Target: the maleylpyruvate isomerase N-terminal domain-containing protein from unclassified Streptomyces, possibly one domain of the full sequence: MDHIDRIPLFRSEAAAFEKAVRRAYDRGDPVPSVPSCPEWTVTDLVRHLGGVHRFVAHVLRERITAPPDTADLTLPEAPDGPDALTDWFARGARELAELLSELGPDTPVWTWSVEQTSGFWLRMQLIELAVHRWDAESATGAPPPSPQASPRTP
Starting binder, a nanobody, with both chains numbered sequentially as shown: QVQLQESGGGLVQAGGSLRLSCAASGRTDSTNVMGWFRQAPGKEREFVAAINLLINVPYDADSVKGRFAISRDNAKNTVYLQMNSLKPEDTAVYYCAAWKWSGPRYFNPEDAYWGQGTQVTVSS

Computed backbone of the complex, before any changes:
Amino acid sequence: MDHIDRIPLFRSEAAAFEKAVRRAYDRGDPVPSVPSCPEWTVTDLVRHLGGVHRFVAHVLRERITAPPDTADLTLPEAPDGPDALTDWFARGARELAELLSELGPDTPVWTWSVEQTSGFWLRMQLIELAVHRWDAESATGAPPPSPQASPRTP
Amino acid sequence: QVQLQESGGGLVQAGGSLRLSCAASGRTDSTNVMGWFRQAPGKEREFVAAINLLINVPYDADSVKGRFAISRDNAKNTVYLQMNSLKPEDTAVYYCAAWKWSGPRYFNPEDAYWGQGTQVTVSS
Repeated sequence: MDHIDRIPLFRSEAAAFEKAVRRAYDRGDPVPSVPSCPEWTVTDLVRHLGGVHRFVAHVLRERITAPPDTADLTLPEAPDGPDALTDWFARGARELAELLSELGPDTPVWTWSVEQTSGFWLRMQLIELAVHRWDAESATGAPPPSPQASPRTP
Repeated sequence: QVQLQESGGGLVQAGGSLRLSCAASGRTDSTNVMGWFRQAPGKEREFVAAINLLINVPYDADSVKGRFAISRDNAKNTVYLQMNSLKPEDTAVYYCAAWKWSGPRYFNPEDAYWGQGTQVTVSS
């Protein structure tokens, strides 16, 4: 699967994650915990993914090629409230997908891996989004699609 | 290479509040997650809260959700733990830690730098 094929998958996973998050919030009080990580709520997942997507978009827009210094980063805080937070996630994911599509896979940028390209970011973010989509679906009590049976952990 | 200095511990009545601070100095560019752990007598050290400084996202343990909040100041080398609605079971030595976020999992305290700890005692 190449870069151009992964962009629609990323958009689809973001939409599925958003749907699962809204369903979790619609079930009401208390905010559901993630069964696979009991220390996280659905709100923690949304904040995490939205923050990561904005960090990656920043690296891509600025063509950052050296490890970012946290003293130089001023990413905005996620908003409070279920609707505002979920909308914030959806906007960030959409903007990241557009940026990755425009840049293609070979733009040199910093990553924490040996592969220092925009293509690495899309592949990594697709995996992270799919994992957390599954986490959000599990929090709503909906049975997820059969998880990928890959017992190999890093 | 990174030195961490905690402050703000002390004795407080149940239901009270404390604010812990942790200032980092040295090569802080190699650490992008800061957080708090605690250890009560006879117990294992446990995670309390962390903030990922690259994405500006806080995280906290279930035992403290809604009561404790981690934040950073504008200087970016100091984090705070606001501790509200304190209970006697919150009594512990609180340790600041700093570590590098490396891939999909961002909690890896095995390679962390640690402070000396600050005592928090909550009386009933």
All structures and outcomes here were computed, not measured: each effect was read from how a structure prediction model rated one interface against another.

Binding of this binder to the target, given Pro58Lys and Ser102Thr together, was predicted to rise by a large margin over the starting binder, the first reference. Pro58, in CDR2, had no steady contact with the target; Lys58 formed a salt bridge with target Glu77, a pairing of opposite charges that probably helped. In CDR3, Ser102 had also lacked a steady contact, while Thr102 packed against target Trp112 and hydrogen-bonded to it through its backbone. Binder Leu54 gained contact with Trp112 and binder Tyr106 with target Cys37. The two substitutions were not separated, and both were carried forward into the reference.

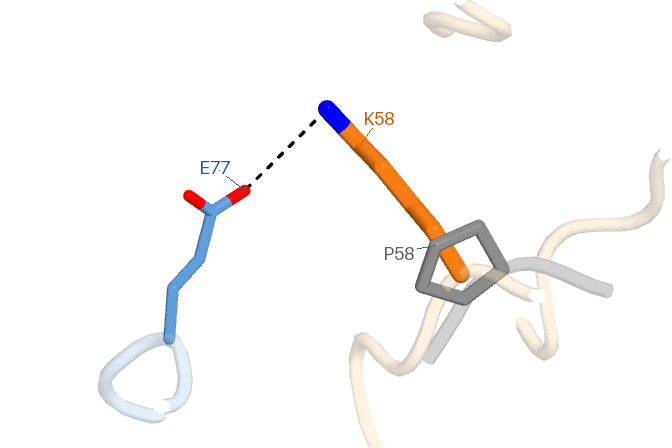
Pro58Lys beside target Glu77, with the old side chain in gray, the new one in orange and the target residue in blue. The close-ups each come from a single predicted structure, whose polar contacts are dashed; only those that persist from model to model count as bonds in the text.

With Leu54Asp, the association of this binder with the target was predicted to deteriorate sharply. Leu54, in CDR2, had packed against target Phe55, Thr70, Leu73 and Trp112. The model could not place Asp54 reliably. A likely reason is that a charged side chain is a poor replacement for leucine among these mostly nonpolar neighbors. The reference kept Leu54.

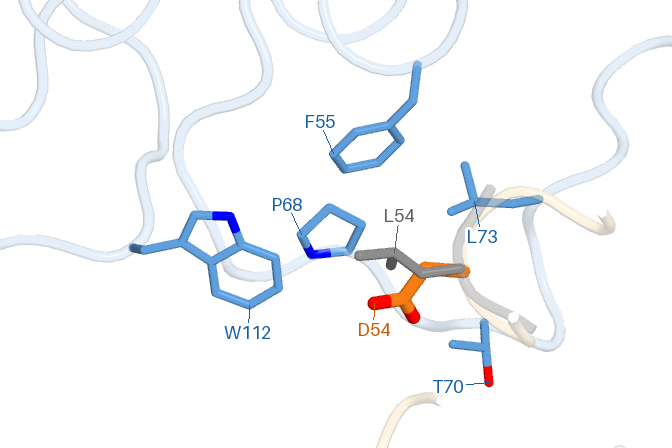
Leu54Asp, laid onto the earlier design's pose, with target Phe55, Pro68, Thr70, Leu73 and Trp112.

The next entry paired Thr31Val with Pro104Tyr. Predicted verdict: a much improved binder. Residue 31, in CDR1, had no steady contact with the target before or after. In CDR3, Pro104 had packed against target Met124, whereas Tyr104 packed against target Thr153. Next to it, the backbone of binder Arg105 gained hydrogen bonds to target Glu128 and His132, and Arg105 also packed against target Val131. Thr102 lost both its contacts with Trp112. The larger, aromatic side chain at 104 may have served this part of the target better than proline, though Thr31Val was never tested apart from it. Both substitutions entered the reference.

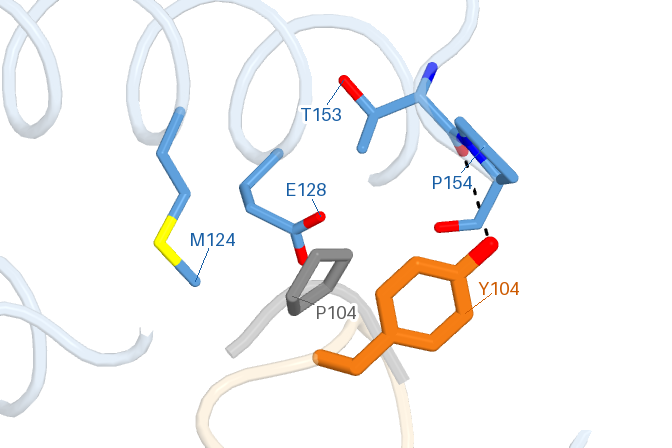
Pro104Tyr with target Met124, Glu128, Thr153 and Pro154.

Ile55Leu plus Tyr104Trp: binding was predicted to hold about steady against the reference. Ile55, in CDR2, had packed against target Gly51, Val52 and Phe55; Leu55 kept the last two. Trp104 exchanged the contact with Thr153 for others with target Met124, Ile127 and Glu128, while binder Leu54 lost its contact with Leu73. Both substitutions preserved the general character of the side chain, nonpolar at 55 and aromatic at 104, which may be why little changed. Neither was carried forward.

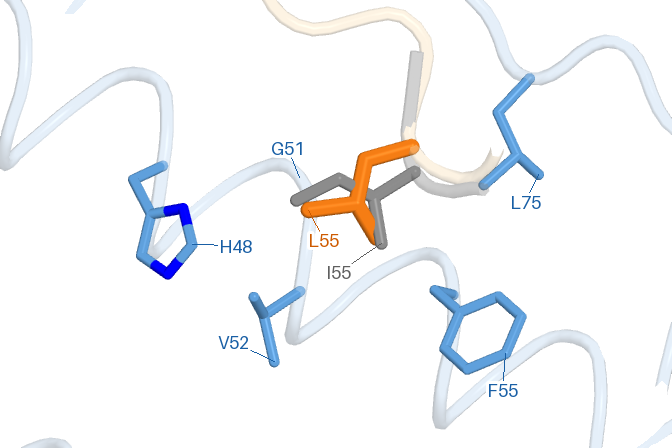
Ile55Leu with target His48, Gly51, Val52, Phe55 and Leu75.

Binding of this binder to the target, given Leu54Tyr and Gly103Pro, was predicted to drop by a large margin. Leu54 had the same four target neighbors as before, and Gly103, in CDR3, had only marginal contact with target Trp112, Met124 and Glu128. Neither Tyr54 nor Pro103 could be placed reliably. Tyrosine is bulkier and more polar than leucine, which may have counted against it, but the pair leaves the blame unassigned. The reference stood.

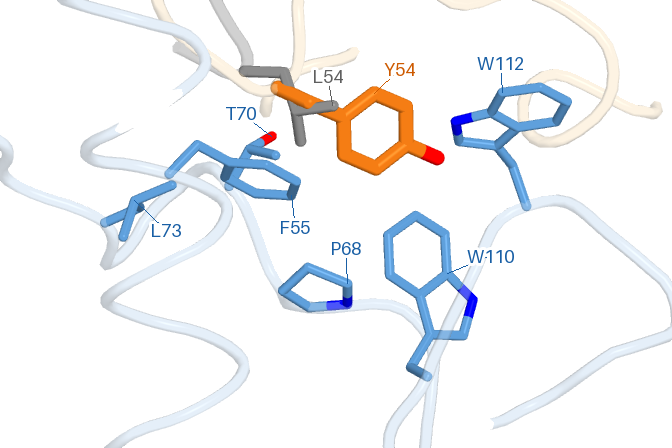
Leu54Tyr with target Phe55, Pro68, Thr70, Leu73, Trp110 and Trp112.

With Tyr59Trp, the association of this binder with the target was predicted to hold at about the same level. Tyr59, in CDR2, had packed against target Trp40 and His48 and hydrogen-bonded to His48. Trp59 kept Trp40, gained target Asp44 and lost His48 altogether. Binder Lys65 also lost its packing against target Thr41. The aromatic contact with Trp40 survived, which may have offset the missing hydrogen bond. The reference kept Tyr59.

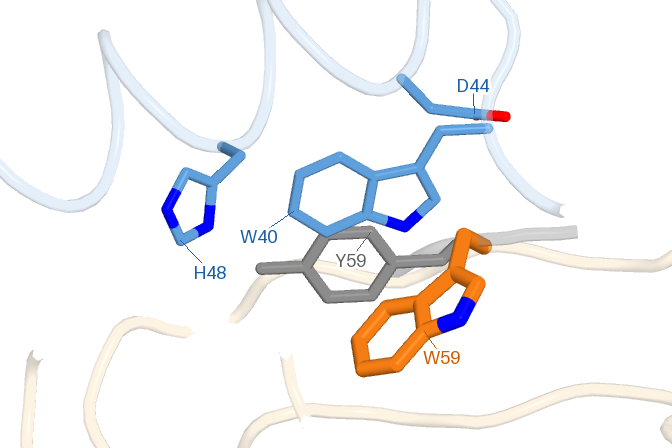
Tyr59Trp with target Trp40, Asp44 and His48.

The following entry combined Leu53Phe with Tyr59Gln. Predicted verdict: a severely impaired binder. Phe53, in CDR2, kept leucine's contact with target Thr70. Gln59 packed against target Pro38, Trp40 and Asp44, and hydrogen-bonded to Trp40 and to the backbone of Glu39. Even so, the whole pose shifted, and the backbone hydrogen bond from Arg105 to Glu128 was lost. Glutamine offers polarity but no aromatic ring, a plausible weakness at 59, although Leu53Phe may have contributed. Neither substitution was kept.

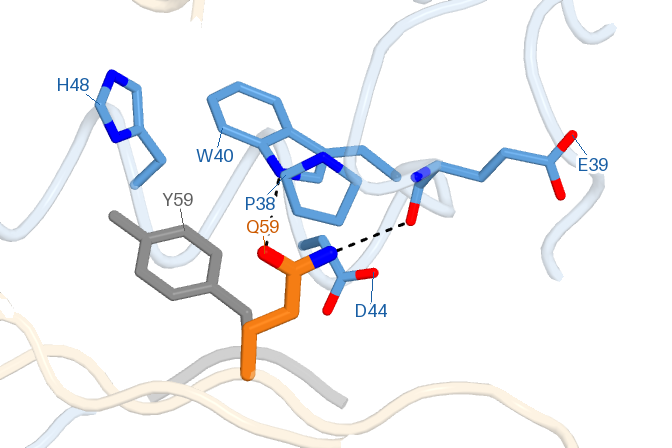
Tyr59Gln with target Pro38, Glu39, Trp40, Asp44 and His48.

Gly103Ala: binding was predicted to deteriorate greatly versus the reference. Ala103 packed against target Met124, where glycine had made only marginal contact, and Thr102 regained its packing against Trp112. Arg105, however, lost its backbone hydrogen bonds to Glu128 and His132 and its packing against Val131. Alanine is only slightly larger than glycine, so the likely inference is that this stretch of CDR3 had little tolerance for added bulk. The reference kept Gly103.

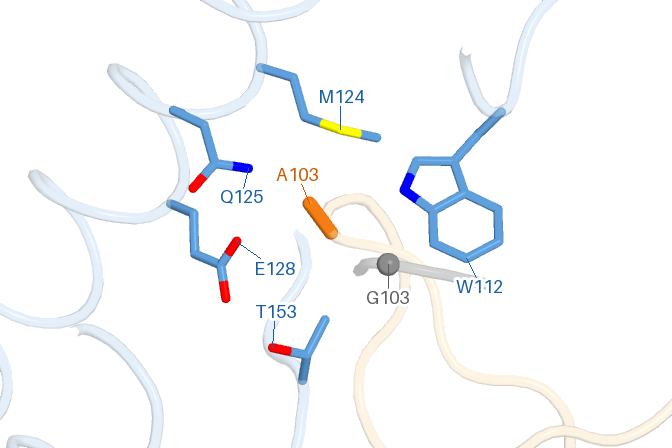
Gly103Ala with target Trp112, Met124, Gln125, Glu128 and Thr153.

Binding of this binder to the target, given Pro109Val, was predicted to rise plainly. Residue 109 lies late in CDR3, and neither proline nor valine made a steady contact with the target, so the contacts do not explain the gain. The substitution was carried forward. In the updated reference, Tyr104 packed against Met124, and Arg105 had a salt bridge with Glu128 alongside its backbone hydrogen bonds.

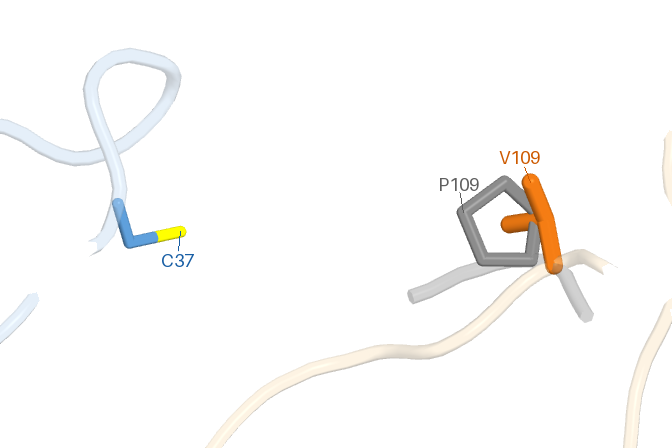
Pro109Val with target Cys37.

With Thr102Asn and Tyr104Pro, the association of this binder with the target was predicted to deteriorate sharply. Asn102 touched Trp112 only marginally, as Thr102 had, and Pro104 still packed against Met124. The larger change was at Arg105, which lost its salt bridge and backbone hydrogen bond with Glu128 and its packing against Val131. Loss of the aromatic ring at 104 is a possible cause, but the design did not isolate it. The reference was unchanged.

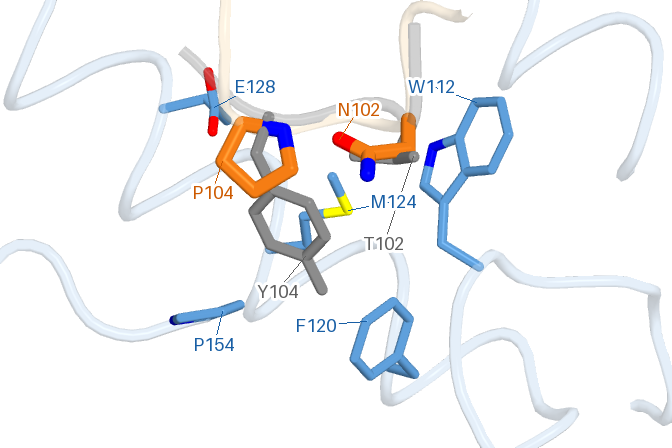
Tyr104Pro and Thr102Asn with target Trp112, Phe120, Met124, Glu128 and Pro154.

The next entry joined Leu53Ser to Thr102Asn. Predicted verdict: a roughly equivalent binder. Ser53 still packed against Thr70, and Asn102 again made only marginal contact with Trp112. Lys65 gained a hydrogen bond to Thr41, while Leu54 lost Leu73, Ile55 lost Gly51 and binder Lys76 lost its packing against Thr70. A small polar side chain may be acceptable at 53 because its target neighbor, threonine, is itself polar. The result also makes Thr102Asn a less likely culprit in the preceding design. Neither substitution was carried forward.

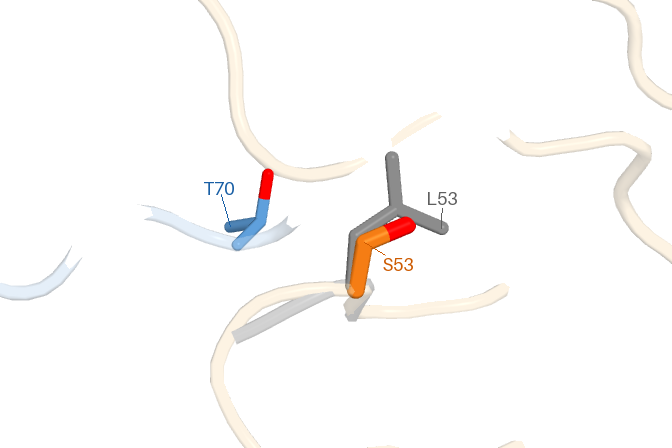
Leu53Ser with target Thr70.

Leu54Ile plus Arg105His: binding was predicted to deteriorate greatly versus the reference. Leu54 had its four established neighbors, and Arg105 had its salt bridge with Glu128, its backbone hydrogen bonds to Glu128 and His132, and its packing against Val131. Neither replacement was placed reliably. Histidine is smaller than arginine and less dependably charged, which may have weakened the pairing with Glu128; the share due to Leu54Ile is unknown. The reference kept both original residues.

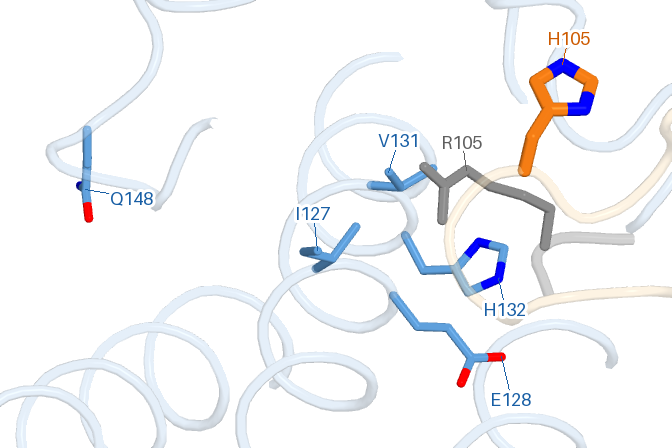
Arg105His with target Ile127, Glu128, Val131, His132 and Gln148.

Binding of this binder to the target, given Val57Pro and Arg105Gln, was predicted to drop by a large margin. Val57, in CDR2, had packed against target Arg47 and His48. The model settled on no dependable position for either new side chain. Glutamine carries no charge and so cannot form arginine's salt bridge with Glu128, a probable part of the loss. Val57Pro could not be judged separately, and neither substitution was kept.

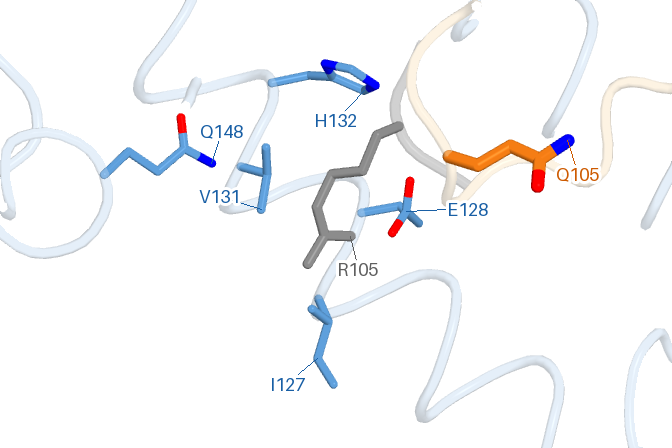
Arg105Gln, laid onto the earlier design's pose, with target Ile127, Glu128, Val131, His132 and Gln148.

With Val57Trp and Arg105Ser, the association of this binder with the target was predicted to deteriorate sharply. The contacts at stake were again those of Val57 with Arg47 and His48, and those of Arg105 with Glu128, Val131 and His132. Both replacements were left without a trustworthy placement. Serine is small and uncharged, so it probably could not stand in for arginine, while the effect of tryptophan at 57 remained unresolved. The reference stood.

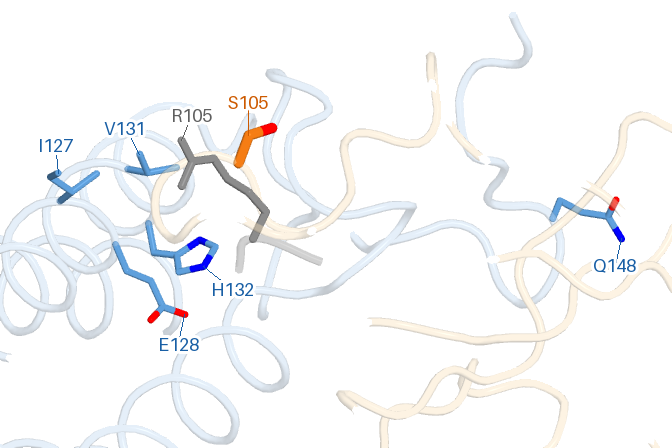
Arg105Ser with target Ile127, Glu128, Val131, His132 and Gln148.

The following entry carried Phe107Tyr. Predicted verdict: a plainly impaired binder. Phe107, in CDR3, had packed against target Trp40. Tyr107 kept that contact and added Thr153, but Tyr59 lost its packing against Asp44 and Arg105 lost its backbone hydrogen bond to His132. The added hydroxyl makes tyrosine more polar than phenylalanine, and that may have disturbed the neighboring contacts. The reference kept Phe107.

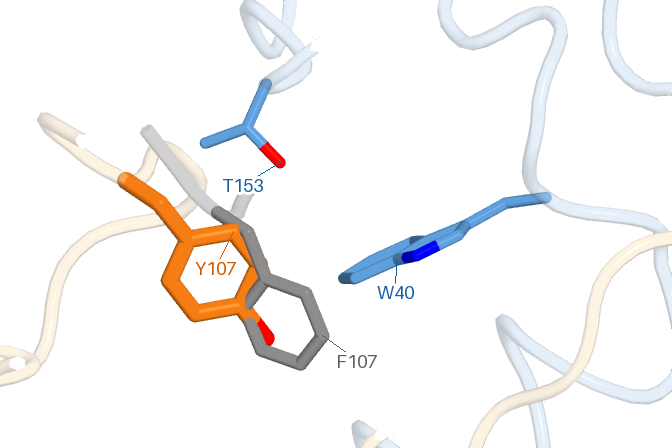
Phe107Tyr with target Trp40 and Thr153.

Tyr59Val plus Phe107Met: binding was predicted to deteriorate greatly versus the reference. Tyr59 had packed against Trp40, Asp44 and His48 and hydrogen-bonded to His48; Val59 kept only Trp40. Met107 made only marginal contact with Trp40. Lys76, in the framework, lost both its packing against Thr70 and its hydrogen bond to that residue's backbone. Two aromatic rings near Trp40 were removed at once, a likely reason for the decline, though their shares cannot be divided. Neither substitution was kept.

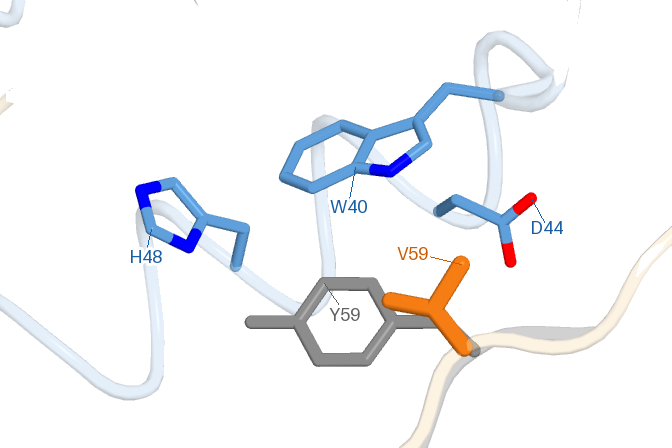
Tyr59Val with target Trp40, Asp44 and His48.

Binding of this binder to the target, given Tyr104Glu and Tyr106Phe, was predicted to drop plainly. Glu104 lost the contact with Met124. Tyr106, in CDR3, had packed against Cys37, Trp40, His132 and Asp135 and hydrogen-bonded to Asp135; Phe106 packed only against target Ser36. Arg105 moved its salt bridge from Glu128 to Asp135 and lost its backbone hydrogen bond to Glu128. Phenylalanine lacks tyrosine's hydroxyl and could not replace the side-chain hydrogen bond to Asp135, which may account for part of the loss. The reference was unchanged.

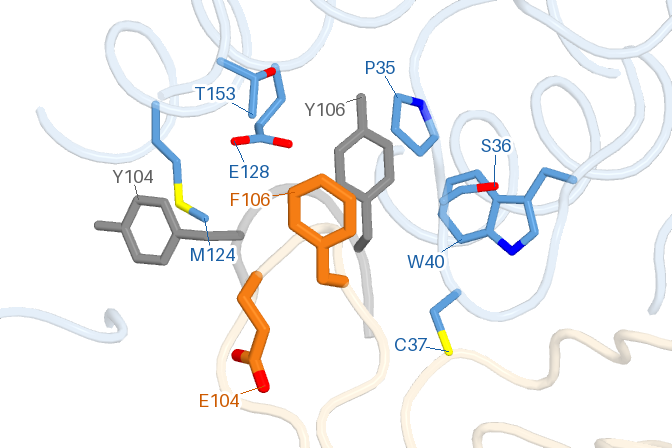
Tyr106Phe and Tyr104Glu with target Pro35, Ser36, Cys37, Trp40, Met124, Glu128 and Thr153.

With Val57His and Tyr104Lys, the association of this binder with the target was predicted to deteriorate sharply. Val57 had packed against Arg47 and His48, and Tyr104 against Met124. Neither His57 nor Lys104 was positioned with any certainty. Lysine has no aromatic ring to offer Met124, a possible factor, but the two substitutions were not tested apart. Neither was carried forward.

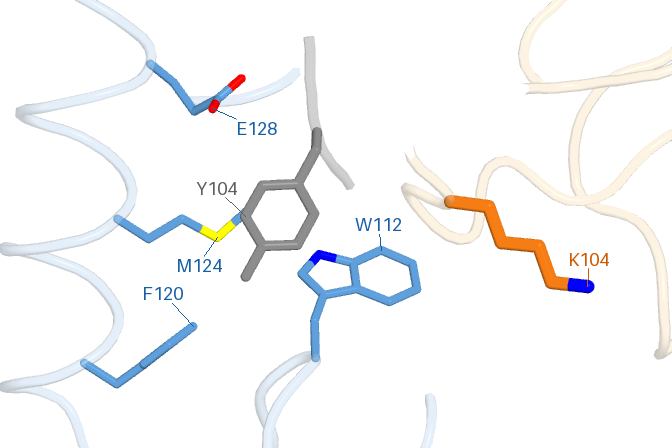
Tyr104Lys, laid onto the earlier design's pose, with target Trp112, Phe120, Met124 and Glu128.

The best design overall was therefore the reference carrying Thr31Val, Pro58Lys, Ser102Thr, Pro104Tyr and Pro109Val, predicted to bind far better than the starting binder: QVQLQESGGGLVQAGGSLRLSCAASGRTDSVNVMGWFRQAPGKEREFVAAINLLINVKYDADSVKGRFAISRDNAKNTVYLQMNSLKPEDTAVYYCAAWKWTGYRYFNVEDAYWGQGTQVTVSS

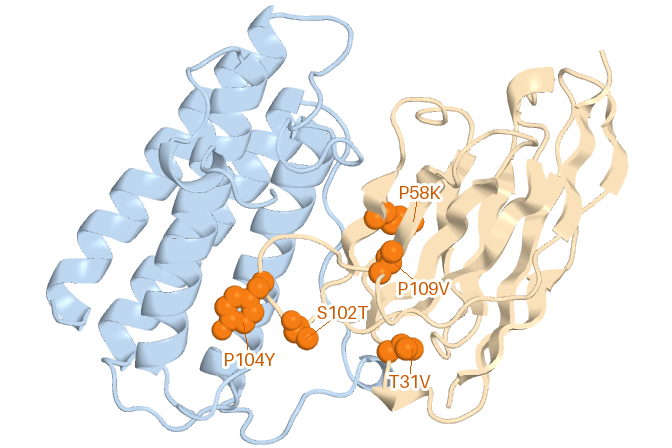
The whole final complex, with the target in pale blue, the binder in pale orange and the side chains that differ from the start as orange spheres.

For this target, the predictions favored a nonpolar CDR2 center flanked by charged and aromatic contacts. Leucine at 54 sat among Phe55, Thr70, Leu73 and Trp112. Aspartate alone was strongly disfavored there; tyrosine and isoleucine also appeared in failing designs, but always with a second substitution. Position 55 appeared to accept isoleucine or leucine, and position 53 seemed tolerant, since serine was accommodated. Valine at 57 remained the safest choice, although every alternative was tested in company. Lysine at 58 suited Glu77, and an aromatic residue at 59 suited Trp40, with tyrosine and tryptophan about equal.

In CDR3, the predictions favored glycine at 103, an aromatic residue at 104, and arginine at 105 to engage Glu128, Val131 and His132. Tyrosine at 106 reached Asp135, and phenylalanine at 107 was preferred to tyrosine against Trp40. The designs to avoid, by the same predictions, were those that put an acid at 54, added even a methyl group at 103, or gave up the aromatic ring at 104 or the positive charge at 105, though the evidence at 104 and 105 came only from paired substitutions. Valine at 109 was favored without an explanation in the contacts, and the value of valine at 31 remained unresolved.